# Nanobody variants against a polyhydroxyalkanoic acid system protein

A phenylalanine, followed by two leucines in a hydrophobic loop, marked this site on a polyhydroxyalkanoic acid system family protein from Sphaerotilaceae. Charged residues lined the rest of the site. All structures and binding outcomes here were predicted by computer, and none was measured.

Target sequence: MADLNLHRDHTLGLARARKVALKWAEDVEEKLDMECTIIEGDDEDVLEFRRSGVDGRMVVAATFFDLEAKLGFLLKPFVGQIEAEVRKQLDEALAKELAKAARPAAKPAKPAAKATRKK

Starting nanobody (VHH): DVQLVESGGGLVQPGGSLRLSCAASGFTSGITMMGWFRQAPGKEREFIGSIEVKDGRAFYAVSEKGRFTISRDNSKNTLYLQMNSLRPEDTAVYYCAAESERDRVRYGYWGQGTLVTVSS

This is the structural model for those sequences.
């Protein structure tokens, strides 16, 4: 039975979702002292994260993230705060990546075209 | 198989300070976190904060507003709660708690509590 559950839909496809998940992992390792391990699969990845009092996993899929965690009793009082921070970091990473995906194809257009890139 | 004993409670005037101690004994090597709770008369037990044993990082509930500090002496397996600027509303029985982990199972332990009375 998980103490924390979080679901987020997206349209990135697995390759880009994986980038979001790796960024999320870096952020929670820094801010929440998590130890993260990613296990890549053909259709989905599983990102495991752990620290004292926290055991969790995130399924990284082409169209969604599903996260769940169990908390020790000395951290359960912070479940709302932990969920809010986890959600914030995921939303930020996802929004950043979605902004890149939604950007019109950069025509090297205007003039400054080159750099090209290509990219 | 872990025992927690709080001490340091007593009567203190508003604005005063008090330091509570919690000594852990028994099979303490498995303890991963320790923390403080309190329970005022007629109220539910309230979480104050906790500390991670391995690195000393403390986590606080919102209500303490920086007046309380949790710390730990690794060499003595002793948890402390420093309370400053005490108010009558801080009157409560204060409880030490610990969590151990063994074979990926978590176990919780509680002390018997120490009474803090803040009154003029």
């Amino acid at each position: 039975m998980a103490d924390l559950n979080l679901h987020r839909d997206h349209t990135l496809g697995l390759a880009r979702a994986r980038k979001v998940a790796l960024k999320w992992a870096e952020d929670v390792e820094e801010k929440l002292d998590m130890e993260c391990t990613i296990i890549e699969g053909d259709d989905e990845d599983v990102l495991e994260f752990r620290r004292s009092g926290v055991d969790g996993r995130m399924v990284v899929a082409a169209t969604f993230f599903d996260l769940e965690a169990k908390l020790g009793f000395l951290l359960k009082p912070f479940v709302g705060q932990i969920e809010a921070e986890v959600r914030k970091q995921l939303d930020e990473a996802l929004a950043k990546e979605l902004a890149k995906a939604a950007r019109p194809a950069a025509k090297p257009a205007k003039p400054a075209a080159k750099a090209t890139r290509k990219k | 198989d872990v025992q927690l004993v709080e001490s340091g409670g007593g009567l203190v005037q508003p604005g005063g300070s008090l330091r509570l101690s919690c000594a852990a004994s028994g099979f303490t090597s498995g303890i991963t976190m320790m923390g403080w709770f309190r329970q005022a008369p007629g109220k539910e037990r309230e979480f104050i904060g906790s500390i991670e044993v391995k690195d000393g990082r403390a986590f606080y509930a919102v209500s303490e507003k920086g007046r309380f500090t949790i710390s730990r002496d690794n060499s003595k397996n002793t948890l402390y709660l420093q309370m400053n600027s005490l108010r009558p509303e801080d009157t409560a029985v204060y409880y030490c708690a610990a969590e151990s982990e063994r074979d990926r199972v978590r176990y919780g332990y509680w002390g018997q509590g120490t009474l803090v009375t803040v009154s003029s």

Numbering is sequential along each chain and follows no antibody scheme. Each candidate carried one substitution and was compared with the parent sequence, the best design up to that point.

## 1. M33L

With M33L in CDR1, the binder was predicted to bind far more loosely. The methionine had rested against target S52, L74 and L75, whereas the leucine candidate could not be placed reliably. Leucine is also hydrophobic, so its shorter, branched shape may have been the problem. M33 stayed.

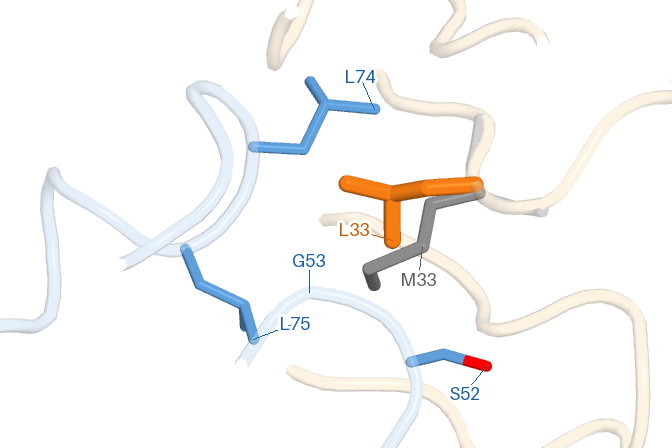
M33L laid onto the earlier design's pose, with the old side chain gray, the new one orange and target S52, G53, L74 and L75 blue. These views use one predicted model apiece and draw its polar contacts as dashes; a bond that most other predictions lack is treated as absent in the text.

## 2. D55T

In this binder, D55T boosted predicted binding. The CDR2 aspartate had sat near target D33, another negative charge, and the neutral threonine only grazed that residue. Relief of repulsion probably explained the gain. D55T entered the parent sequence.

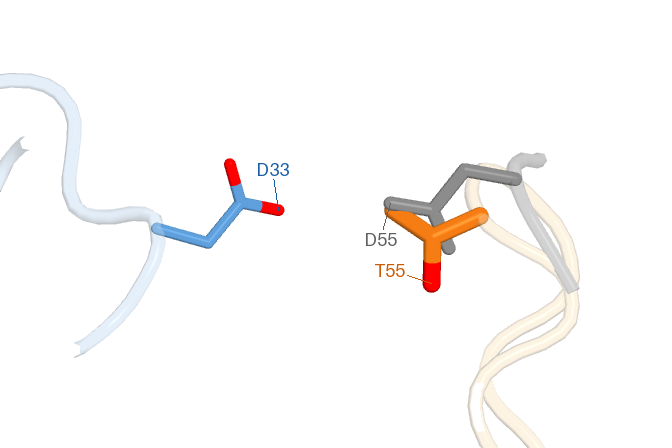
D55T beside target D33.

## 3. A98F

Modelling placed A98F about level with the parent sequence. Alanine and phenylalanine alike made only marginal contact with target F73 and L74 from this CDR3 position. Binder F59 picked up a contact with target L75, without evident benefit, and A98 was retained.

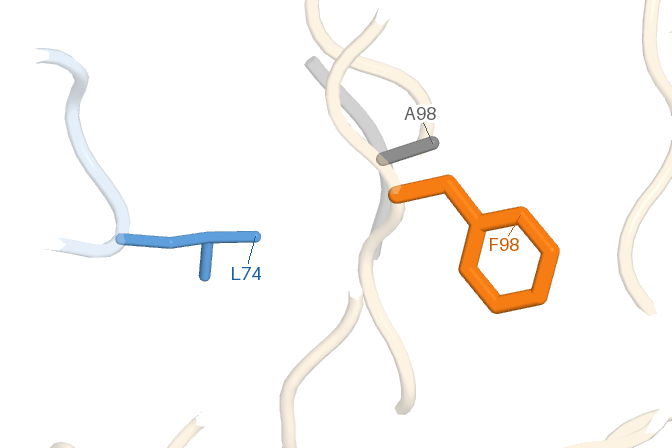
A98F with target L74.

## 4. G108D

When G108D was tried, computed binding rose. The CDR3 glycine had scarcely reached target F73, while aspartate lay against it. The added side-chain surface may have outweighed losses at binder E99, which gave up its contact with target G72 and its hydrogen bond to the F73 backbone. G108D was carried forward.

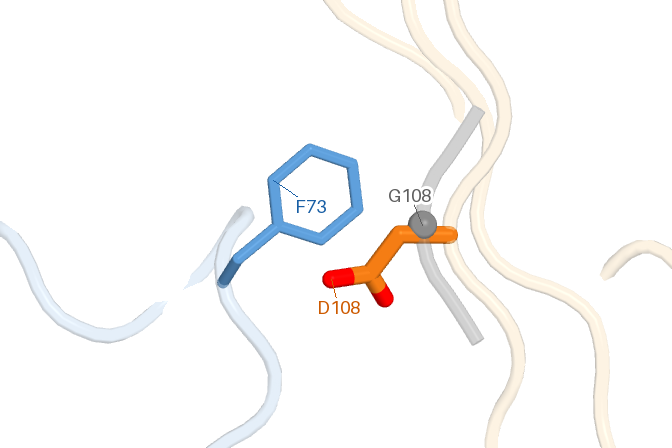
G108D with target F73.

## 5. R57N

With R57N in CDR2, the binder was expected to bind much as before. Arginine had been near the similarly charged target R51, and asparagine made no lasting target contact. Removing that apparent repulsion brought no clear advantage, so R57 stayed.

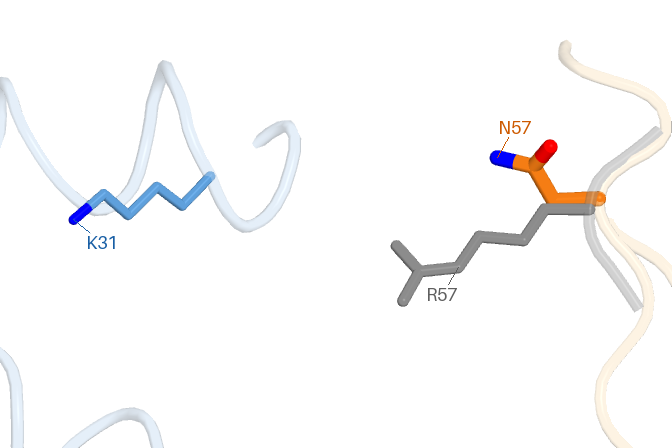
R57N with target K31.

## 6. F59L

F59L reduced predicted binding. The CDR2 phenylalanine had covered target L75 and F78, but leucine reached only F78. Elsewhere, binder R104 gained a salt bridge to target D55 and hydrogen bonds to the backbone of target R51 and V54. Binder E101 lost its salt bridge to target R50, and binder R106 left target G72.

The larger aromatic ring probably suited this hydrophobic patch better, though the CDR3 changes may also have mattered. F59 was kept.

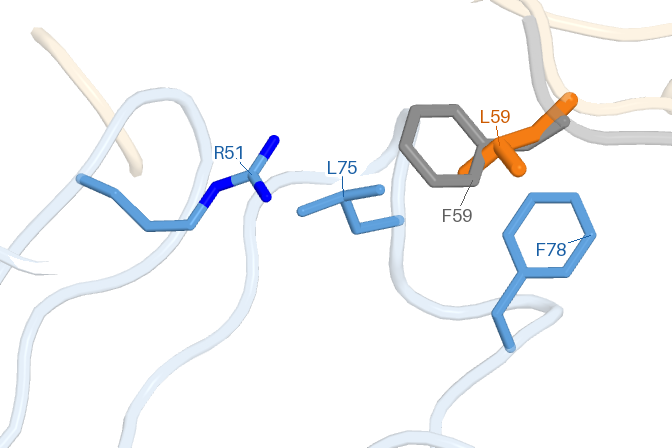
F59L with target R51, L75 and F78.

## 7. A98F

Modelled on a parent sequence that now included G108D, A98F ranked far below it. Both side chains again only brushed target F73 and L74, so the contacts did not explain the drop. Since G108D alone distinguished this candidate from the third, the ring may have competed for space with the new aspartate in CDR3. A98 remained.

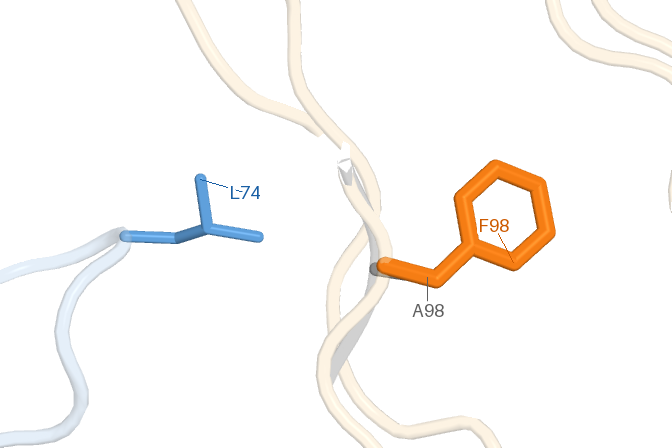
A98F with target L74.

## 8. A97F

When A97F was tried, computed binding dropped steeply. The CDR3 alanine had sat directly against target F73, and with phenylalanine no dependable binding arrangement emerged. A small side chain here probably left room for the target's ring. A97 was retained.

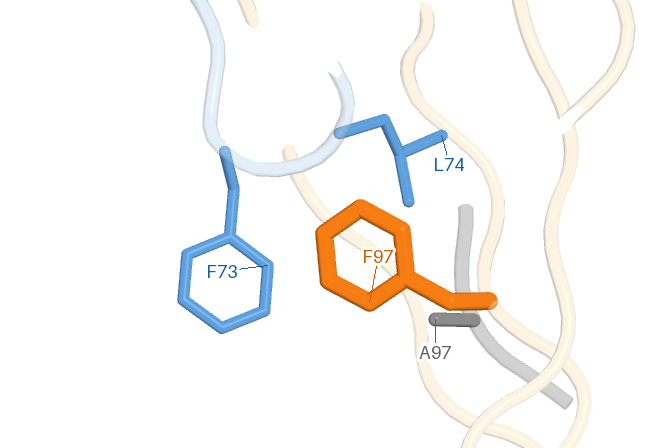
A97F with target F73 and L74.

## 9. E99V

With E99V in CDR3, the binder was predicted to hold the target far more loosely. Glutamate had lain against target F73, while the valine candidate's placement was uncertain. Glutamate's flexible methylene groups can line an aromatic ring, and valine, shorter and branched near the backbone, may have been unable to replace them. E99 stayed.

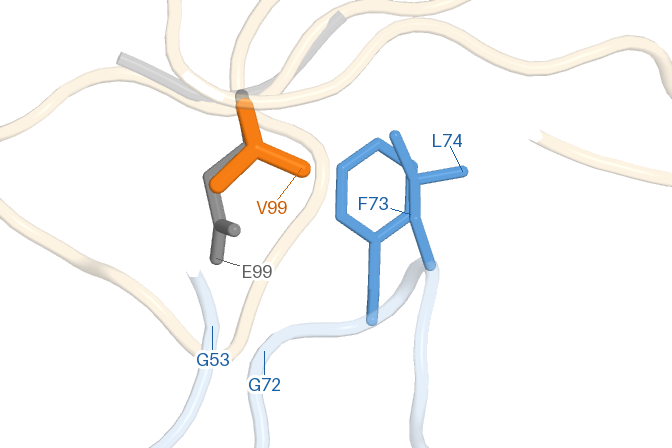
E99V laid onto the earlier design's pose, with target G53, G72, F73 and L74.

## 10. Y109G

Y109G greatly reduced predicted binding. The CDR3 tyrosine had only skimmed target F73, and glycine had no persistent contact. Target G72 also exchanged its contact with binder R106 for one with E99. These small changes hardly accounted for the loss; glycine may instead have loosened CDR3 by adding flexibility and removing internal support. Y109 was kept.

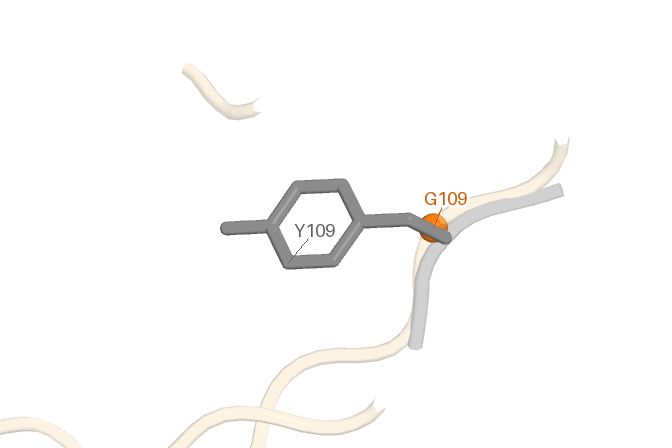
Y109G, with no target residue close enough to be drawn.

## 11. R104D

Modelling placed R104D below the parent sequence. The CDR3 arginine had touched target R50 despite their like charges. Aspartate formed a salt bridge with R50, and binder R106 gained contact with target G53, so the contacts alone did not explain the decline. Possibly another acid was unfavorable near binder E101, already paired with target R50. R104 remained.

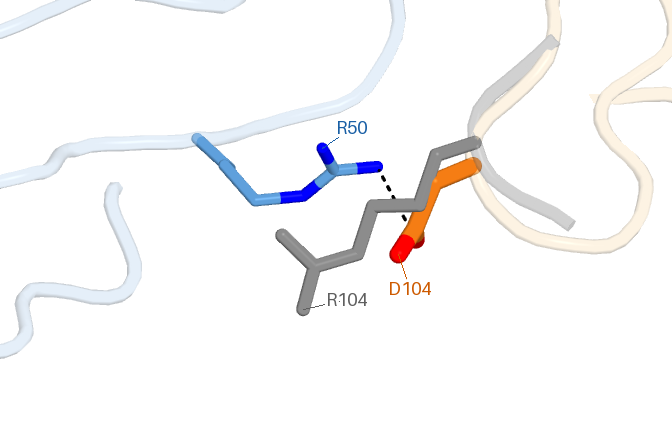
R104D with target R50.

## 12. E52D

When E52D was tried in CDR2, computed binding rose. Aspartate preserved the salt bridge to target R51 and the hydrogen bond to target S52, and remained near the negative target D33. It no longer pressed against S52, which binder T32 now contacted. Binder R57 also gained a salt bridge to target D33, and binder R106 met target G53.

The shorter acid may have let neighboring residues settle closer while keeping its own polar partners. E52D joined the parent sequence.

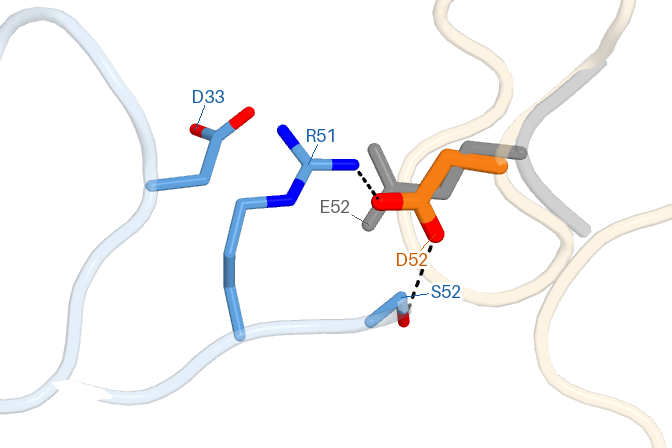
E52D with target D33, R51 and S52.

## 13. Y109H

With Y109H, the binder was expected to bind about as before. Histidine, like tyrosine, made only glancing contact with target F73. Set beside Y109G, this suggested that either ring could support CDR3 in a way glycine could not. Y109 stayed.

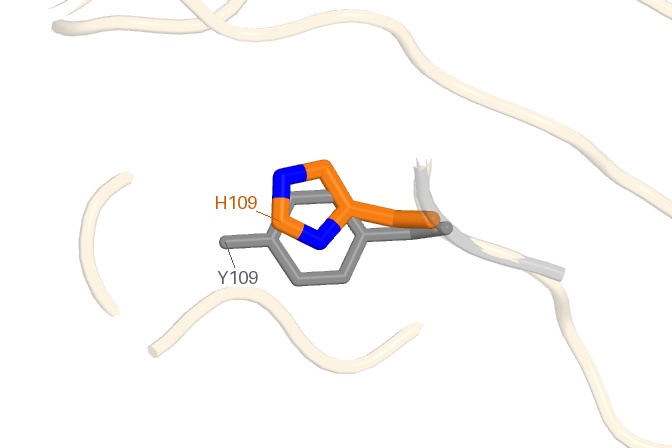
Y109H, with no target residue near enough to be shown.

## 14. D108N

D108N did not appreciably alter predicted binding. Asparagine lay against target F73 just as aspartate had. The earlier gain at this position therefore probably came from having a side chain of this size, with little owed to its charge. D108 was retained.

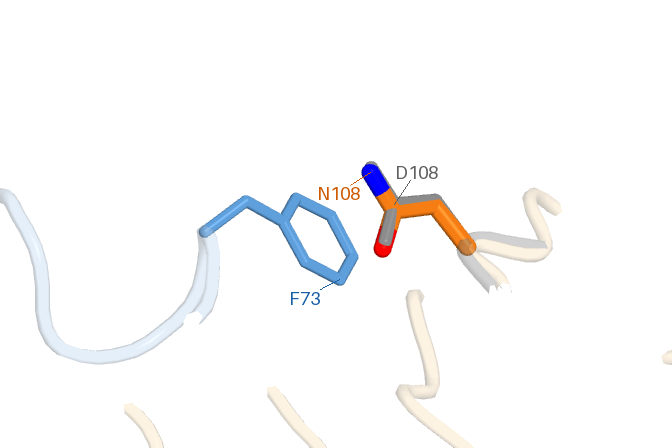
D108N with target F73.

## 15. S50M

Modelling ranked S50M below the parent sequence. The CDR2 serine had touched target L74 and hydrogen-bonded to its backbone. Methionine contacted target L74 and F78 but lost that bond. Target S52 also lost its contact with binder M33 and its hydrogen bond to binder D52. Binder D52 was no longer near target D33, and binder E99 regained target G72.

The extra hydrophobic contact apparently did not repay the lost hydrogen bonds. S50 stayed.

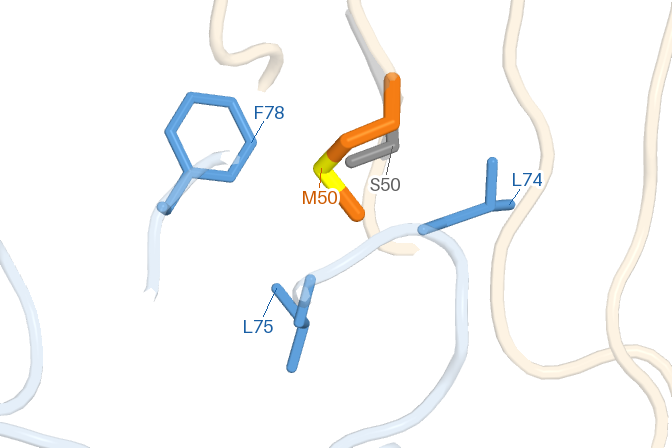
S50M with target L74, L75 and F78.

## 16. R104Y

When R104Y was tried, computed binding held roughly steady. Tyrosine rested against target R50, where arginine had presented a like charge. As with R104D, removing that charge pairing did not help, which suggested that it cost little. R104 was kept.

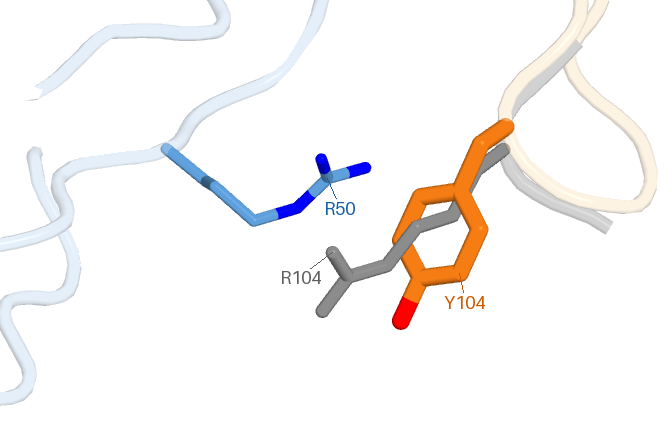
R104Y with target R50.

## The best design and what the predictions favored

The best design combined D55T/G108D/E52D. It was predicted to bind far better than the starting nanobody, and its interface was modelled with confidence.

Final sequence: DVQLVESGGGLVQPGGSLRLSCAASGFTSGITMMGWFRQAPGKEREFIGSIDVKTGRAFYAVSEKGRFTISRDNSKNTLYLQMNSLRPEDTAVYYCAAESERDRVRYDYWGQGTLVTVSS

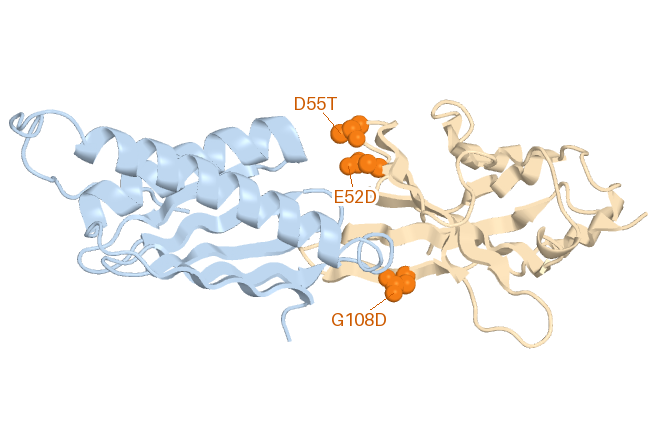
The whole final complex, with the target pale blue, the binder pale orange and side chains that differ from the start as orange spheres.

The predictions favored a close fit around the target's hydrophobic loop. Binder A97, E99 and D108 surrounded target F73 together with framework F37 and W110, while framework F47 met target P77 and F78. Those framework positions were never varied. Among the binder side chains compared, the preferred ones were a small residue at 97, glutamate over valine at 99, and aspartate or asparagine at 108. Along target L74, L75 and F78, the preferences were a flexible methionine at binder position 33, a small hydrogen-bonding residue at 50 and an aromatic ring at 59.

On the polar side, the predictions favored a short acid at binder position 52, facing target R51 and S52, and a neutral residue at 55, near target D33. Binder K54, R57, E101 and R106 formed modelled salt bridges with target E35, D33, R50 and D55, respectively.

The binder changes to avoid, by these predictions, were bulk at 50 or 97, phenylalanine at 98 alongside D108, leucine at 33 or 59, valine at 99, glycine in place of a ring at 109, and aspartate at 104, even though it offered a salt bridge.